Scientist: The target is the UPF0251 protein DRP65_05000: MPRPRHFRRVGCLPQSNYFKPRGVPLAVLQCVNLTVDEIEAVRLADLGGLYQEEAAKKMKVSRQTFGRIIESAHKKIADALVNGKALSIDGGPVEMAPGVEVPPGFFPPAGPGGIGPGGQGRRRGRRRGRHRQG

The starting minibinder is: SEEQDRETMRELKELLKEKPSEDAIERLLVISLNRAQQALKARRERGEISAEEEARAVRREQLRAARYEEEAKRWLRQ

How does it sit?

Colleague: Its second helix lies against target N17, Y18, K20 and the strands bearing C31 and S88. Its third meets the target loop from L26 to L29. All structures and outcomes here are computed, not measured.

Scientist: With that as the reference, how would R27→N/L29→Y change the interaction?

Colleague: It is predicted to weaken it. Binder R27 hydrogen-bonds to target N17, and binder L29 rests on target L26. The mutant cannot be placed reliably, so its contacts are unknown.

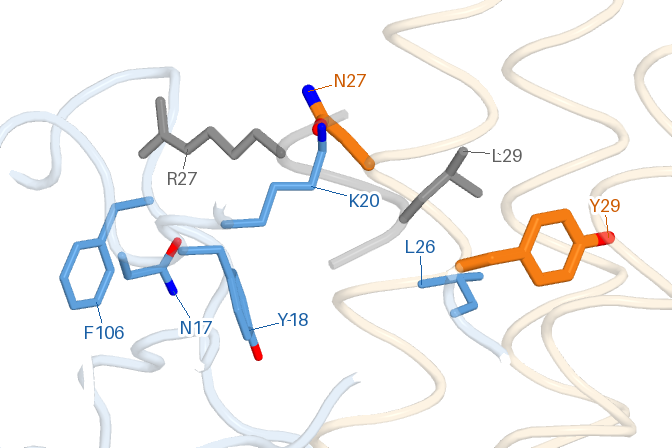
R27→N/L29→Y, old side chains gray and new orange, with target N17, Y18 and L26 in blue. The close-ups each come from a single predicted structure, whose polar contacts are dashed; only those that persist from model to model count as bonds in the text.

Scientist: Does N34→K/Q62→V/A65→Y improve complementarity?

Colleague: No, predicted binding is far worse, with no dependable pose. Binder N34 and Q62 hydrogen-bond to the target backbone, and binder A65 touches target L26. Lost amides or added bulk could be responsible.

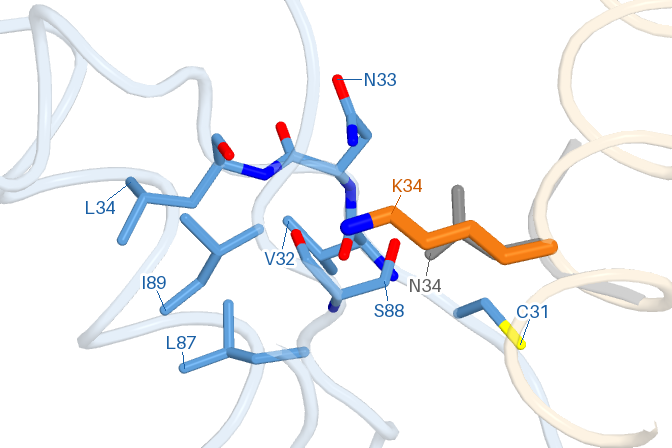
N34→K overlaid on the reference pose, near target C31, V32, N33 and S88.

Scientist: Is K19→E/V58→R beneficial, detrimental or neutral?

Colleague: Detrimental, as modelled. Neither original residue consistently touches the target and the mutant's placement is uncertain, so contacts don't explain it.

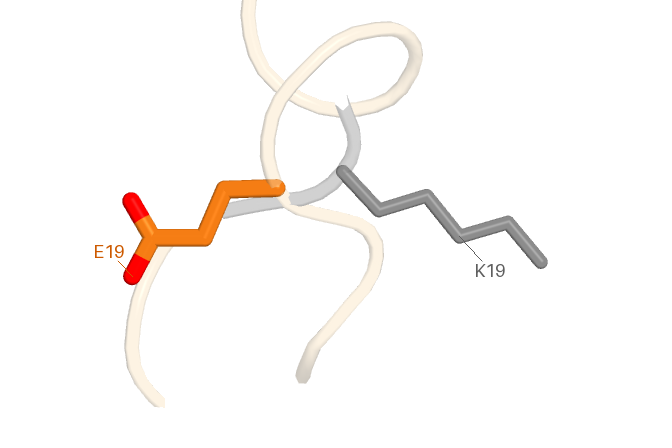
K19→E, with no target residue near enough to draw.

Scientist: What would E26→W/R59→I/Q62→M do to binding?

Colleague: It is expected to weaken it greatly. Binder E26 hydrogen-bonds to target Y18, and binder R59 and Q62 to the target loop's backbone. Hydrophobic replacements probably forfeit those bonds, though no clear pose emerges.

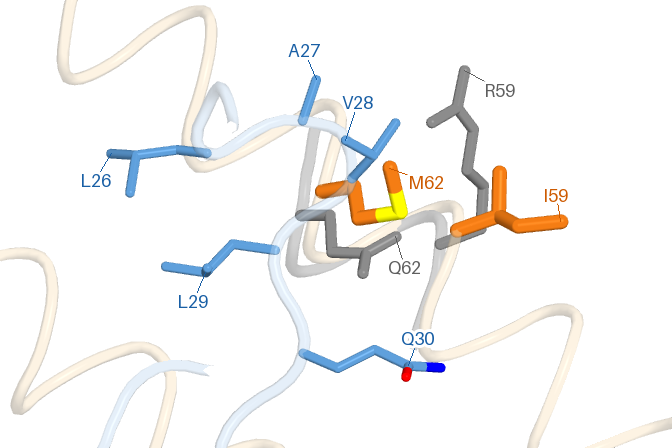
R59→I/Q62→M overlaid on the reference pose, along target L26 to Q30.

Scientist: Does L29→V/Q37→E/L63→V improve the fit?

Colleague: No, computed binding is much worse, and the pose unresolved. Binder L29 meets target L26, binder L63 grazes target A27, and binder Q37 bonds to the backbone of target L29 and C31. Glutamate lacks glutamine's hydrogen-bond donor, but no mutation is isolated.

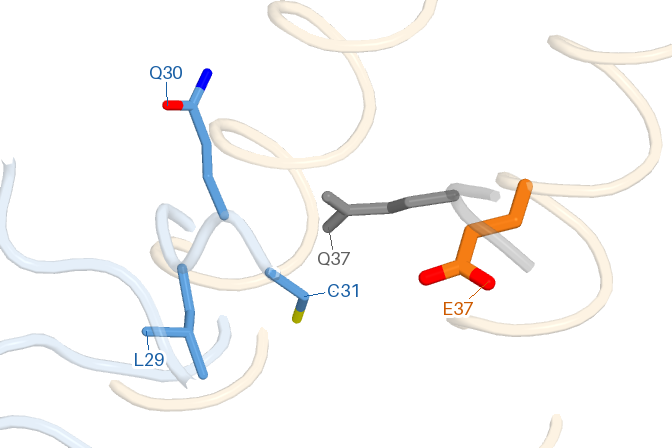
Q37→E overlaid on the reference pose, beside target L29, Q30 and C31.

Scientist: How would you label D23→A/E26→M/Q37→V?

Colleague: Strongly detrimental in the prediction. It removes the acids near target Y18 and the amide bonding to target L29 and C31. Without a trustworthy pose, the cause stays open.

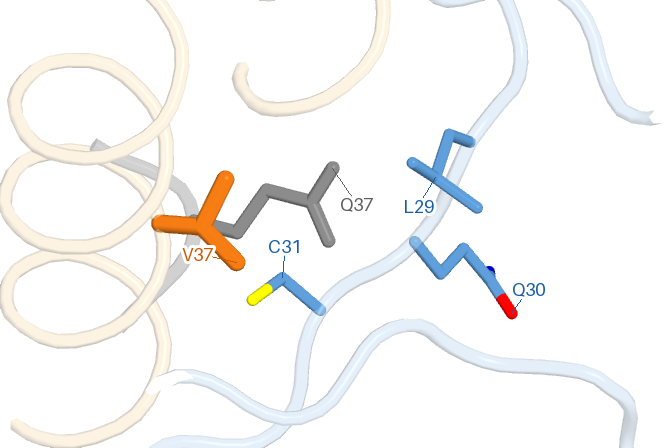
Q37→V beside target L29, Q30 and C31.

Scientist: How would Q62→I alone change the interaction?

Colleague: It would weaken it sharply, by the prediction, leaving no reliable pose. Binder Q62 lies against target A27 and V28 and bonds to the backbone of target V28 and L29. Isoleucine's side chain cannot hydrogen-bond, which likely explains the loss.

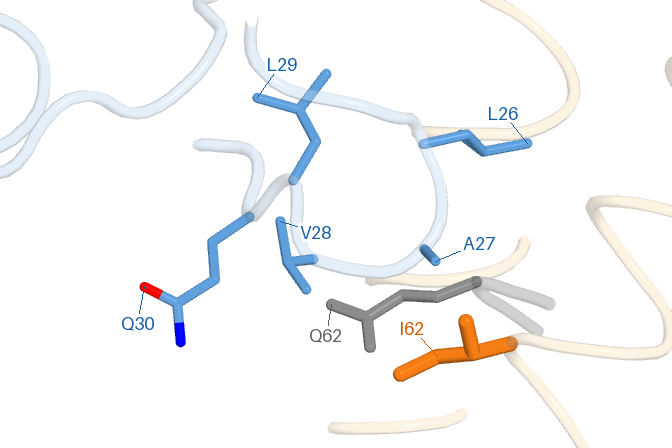
Q62→I near target A27, V28 and L29.

Scientist: Does E11→A/E26→D/A66→E improve complementarity?

Colleague: No, modelled binding worsens. Binder E11 has no lasting contact, aspartate may fall short of target Y18, and glutamate may crowd target A27 where binder A66 sits. The mutant's pose is too uncertain to tell.

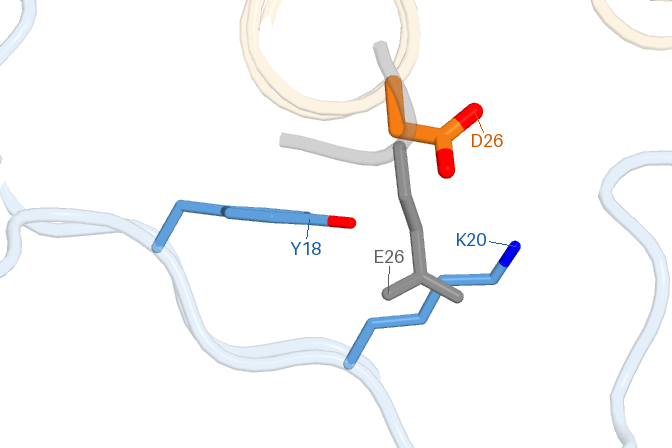
E26→D near target Y18 and K20.

Scientist: Which label suits E26→L/V30→S/N34→H?

Colleague: Detrimental, as computed, with no settled pose. Binder E26 and V30 lie against target Y18, while binder N34 bonds to target V32 and S88. Both packing and hydrogen bonding may suffer.

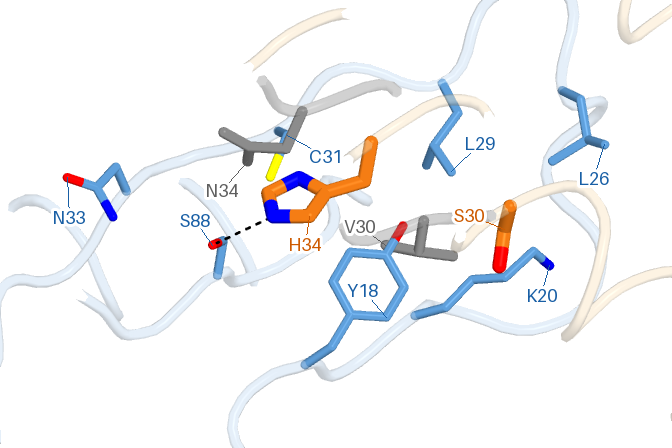
V30→S/N34→H near target Y18, L29, C31 and S88.

Scientist: What would Q62→K do to the interaction?

Colleague: It is predicted to weaken it greatly, and the mutant has no clear placement. Lysine donates hydrogen bonds but cannot accept them. Taken with isoleucine, that suggests the backbone of target V28 and L29 suits glutamine's neutral amide, which does both.

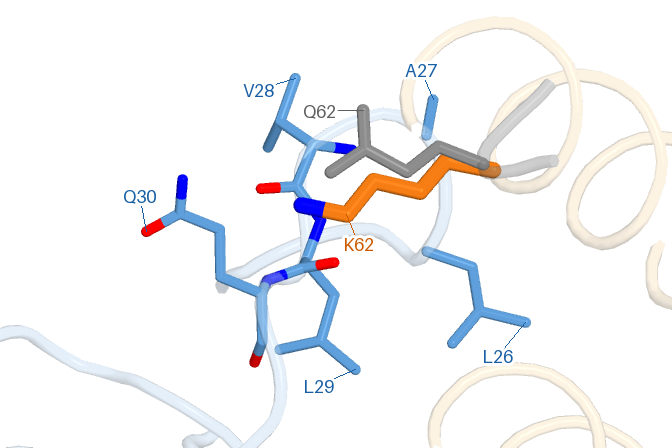
Q62→K overlaid on the reference pose, near target A27, V28 and L29.

Scientist: Does I31→T improve the fit?

Colleague: Yes, predicted binding improves greatly, and this becomes the reference. Isoleucine grazes target N17, Y18 and S88; threonine grazes only N17. Binder N34 trades its bond to target V32 for one to target N33. A smaller, polar residue may suit these polar neighbours, though the contacts hardly explain so large a gain.

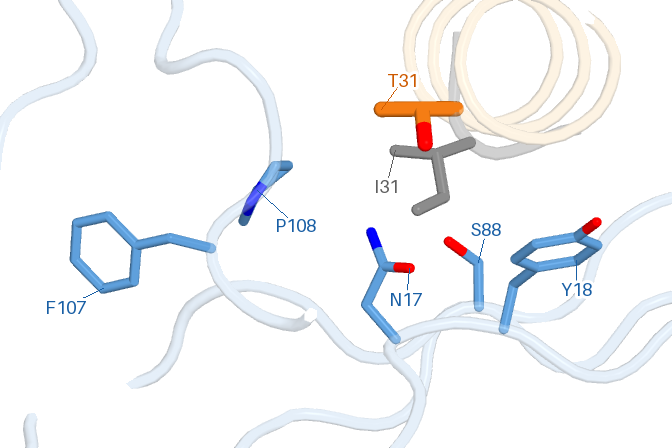
I31→T near target N17, Y18 and S88.

Scientist: Is L15→Y/R27→G beneficial, detrimental or neutral?

Colleague: Beneficial in the prediction, so both carry forward. Binder Y15 makes no consistent contact, and glycine gives up arginine's packing against target N17, Y18 and G105. But the pose shifts, bringing binder T8, L28 and Y68 against target I115, which may outweigh the losses.

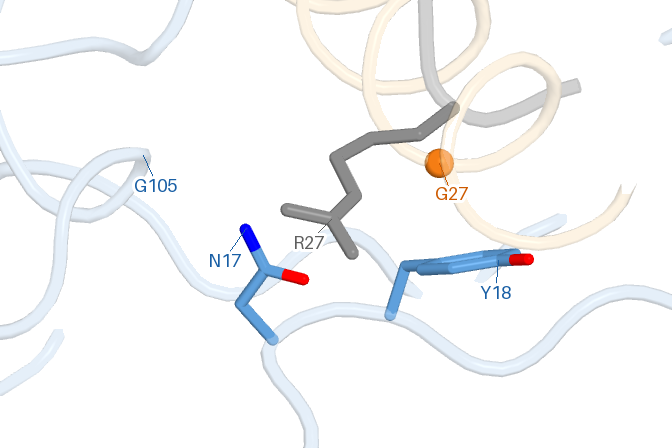
R27→G near target N17, Y18 and G105.

Scientist: How would E11→M/L33→Y change the interaction?

Colleague: It is expected to weaken it severely. In the reference, binder E11 touches target P112 and binder L33 touches target C31. Tyrosine might be too bulky against that strand, but the pose is unresolved and either mutation could be responsible.

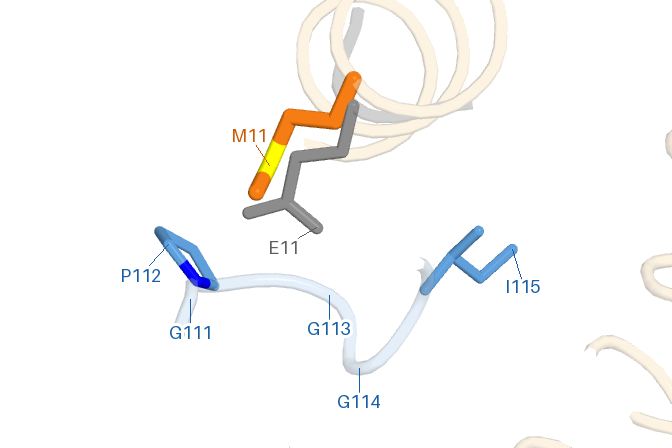
E11→M overlaid on the reference pose, along target G111 to I115.

Scientist: Does G27→R/T31→I improve complementarity?

Colleague: No, computed binding is far worse. Yet arginine bonds to target N17 and G105, and isoleucine meets target P108, so the contacts don't account for it. The earlier I31→T result points to losing threonine as the likelier cause.

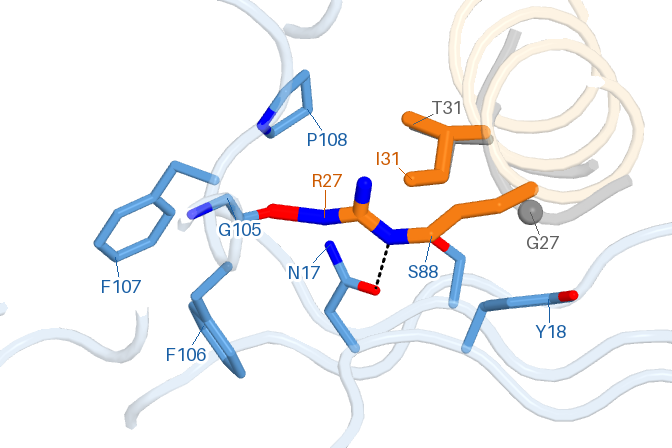
G27→R/T31→I near target N17, Y18, G105 and P108.

Scientist: How would you label L29→F/T31→V?

Colleague: Detrimental, as modelled. Phenylalanine keeps the contact with target L26 and adds target I115, while valine reaches target P117. Valine resembles threonine without the hydroxyl, so polarity may matter, though the phenylalanine could also be at fault.

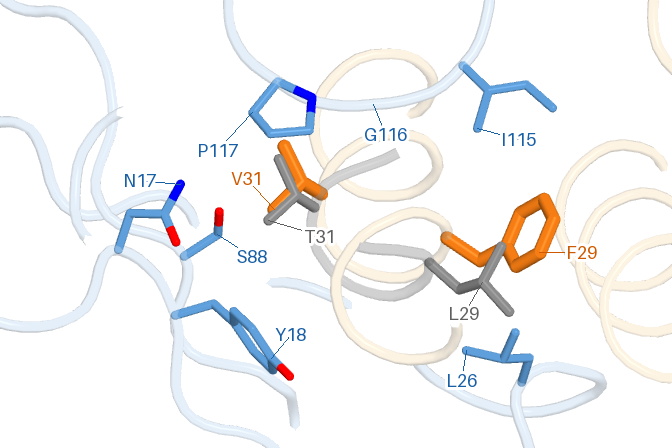
L29→F/T31→V near target N17, L26, I115 and P117.

Scientist: What would K19→Y/G27→R/L28→F do to binding?

Colleague: It is predicted to strengthen it, making this the reference. The pose shifts, and binder Y19 meets target P104 and G105, where lysine had no regular partner. Binder F28 lies against target P108, P109 and A110, replacing leucine's contact with target I115. Binder Y15, Y19 and R27 all hydrogen-bond to target G105's backbone. Aromatic rings pack well against prolines, a plausible reason, though no single mutation earns the credit.

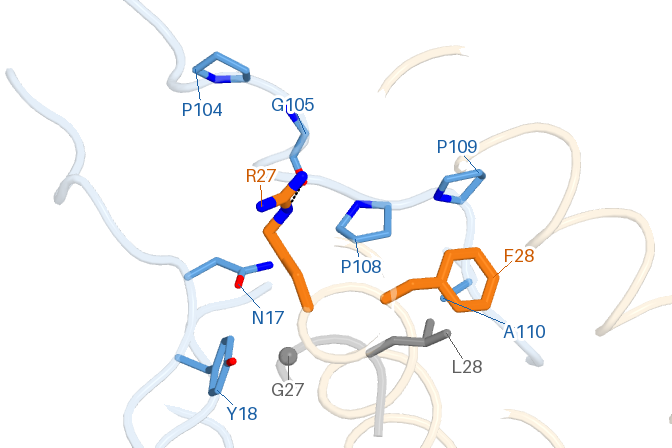
G27→R/L28→F near target N17, G105, P108, P109 and A110.

Scientist: Does T31→M/E69→R improve the fit?

Colleague: No, modelled binding is much worse. In the reference, binder T31 now hydrogen-bonds to target N17. Methionine only packs there, and binder Y15 and Y19 lose some loop contact. Arginine touches target L26 just as glutamate does, so I suspect the methionine, without excluding the charge reversal.

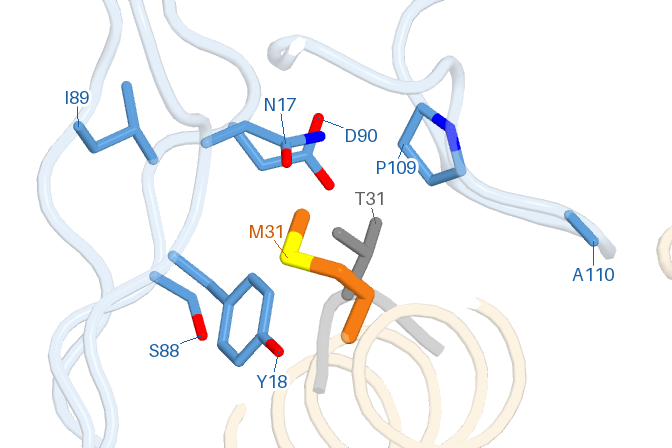
T31→M near target N17, S88, D90 and P109.

Scientist: Which label suits Q37→S?

Colleague: Neutral in the prediction, so the reference stays. The shorter serine loses glutamine's backbone bonds to target L29 and C31, and binder Q38 loses its own to target C31. Those bonds appear dispensable in this design.

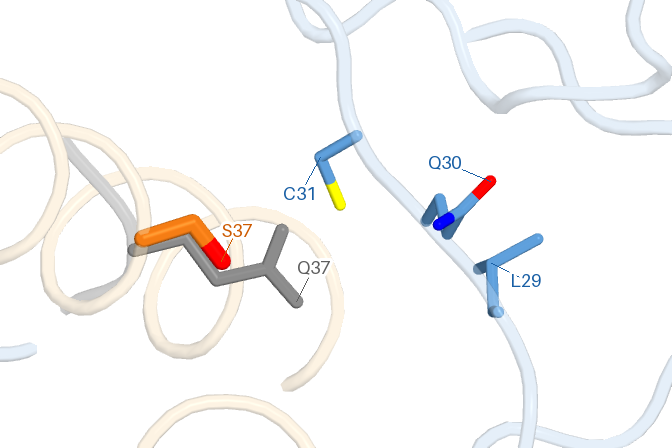
Q37→S beside target L29, Q30 and C31.

Scientist: How would E26→L change the interaction?

Colleague: It likely wouldn't change predicted binding, and the reference holds. Leucine loses the hydrogen bond to target Y18 but lies against target Y18 and L26. Binder D23 picks up a bond to that tyrosine, perhaps compensating.

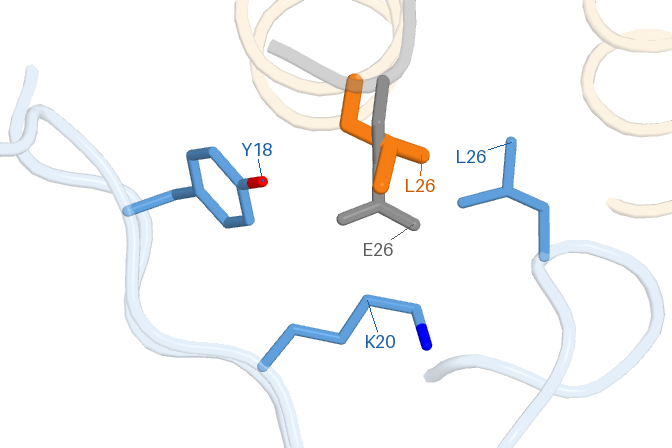
E26→L near target Y18, K20 and L26.

Scientist: Which design ranks best overall?

Colleague: The one carrying L15→Y/K19→Y/L28→F/I31→T, predicted to bind far better than the start: SEEQDRETMRELKEYLKEYPSEDAIERFLVTSLNRAQQALKARRERGEISAEEEARAVRREQLRAARYEEEAKRWLRQ

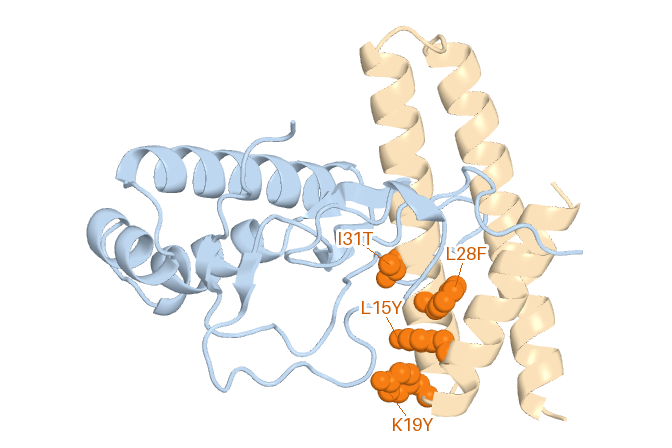
The final complex, target pale blue and binder pale orange, with side chains that differ from the start as orange spheres.

Scientist: So what does this target want from a binder?

Colleague: The predictions most clearly favor small, polar threonine at binder position 31, beside target N17, and glutamine at 62, against the backbone of target V28 and L29. As a group, they favor aromatics at binder 15, 19 and 28, with arginine at 27, along the target's proline-rich loop from P104 to A110. Binder L33 and N34 against target C31, and binder R35 in a salt bridge with target D90, also line the modelled interface, though none is varied alone.

Binder 26 tolerates leucine and 37 tolerates serine, so not every hydrogen bond seems necessary. The predictions argue against isoleucine or lysine at binder 62 and hydrophobic side chains at binder 31, even when those add contacts.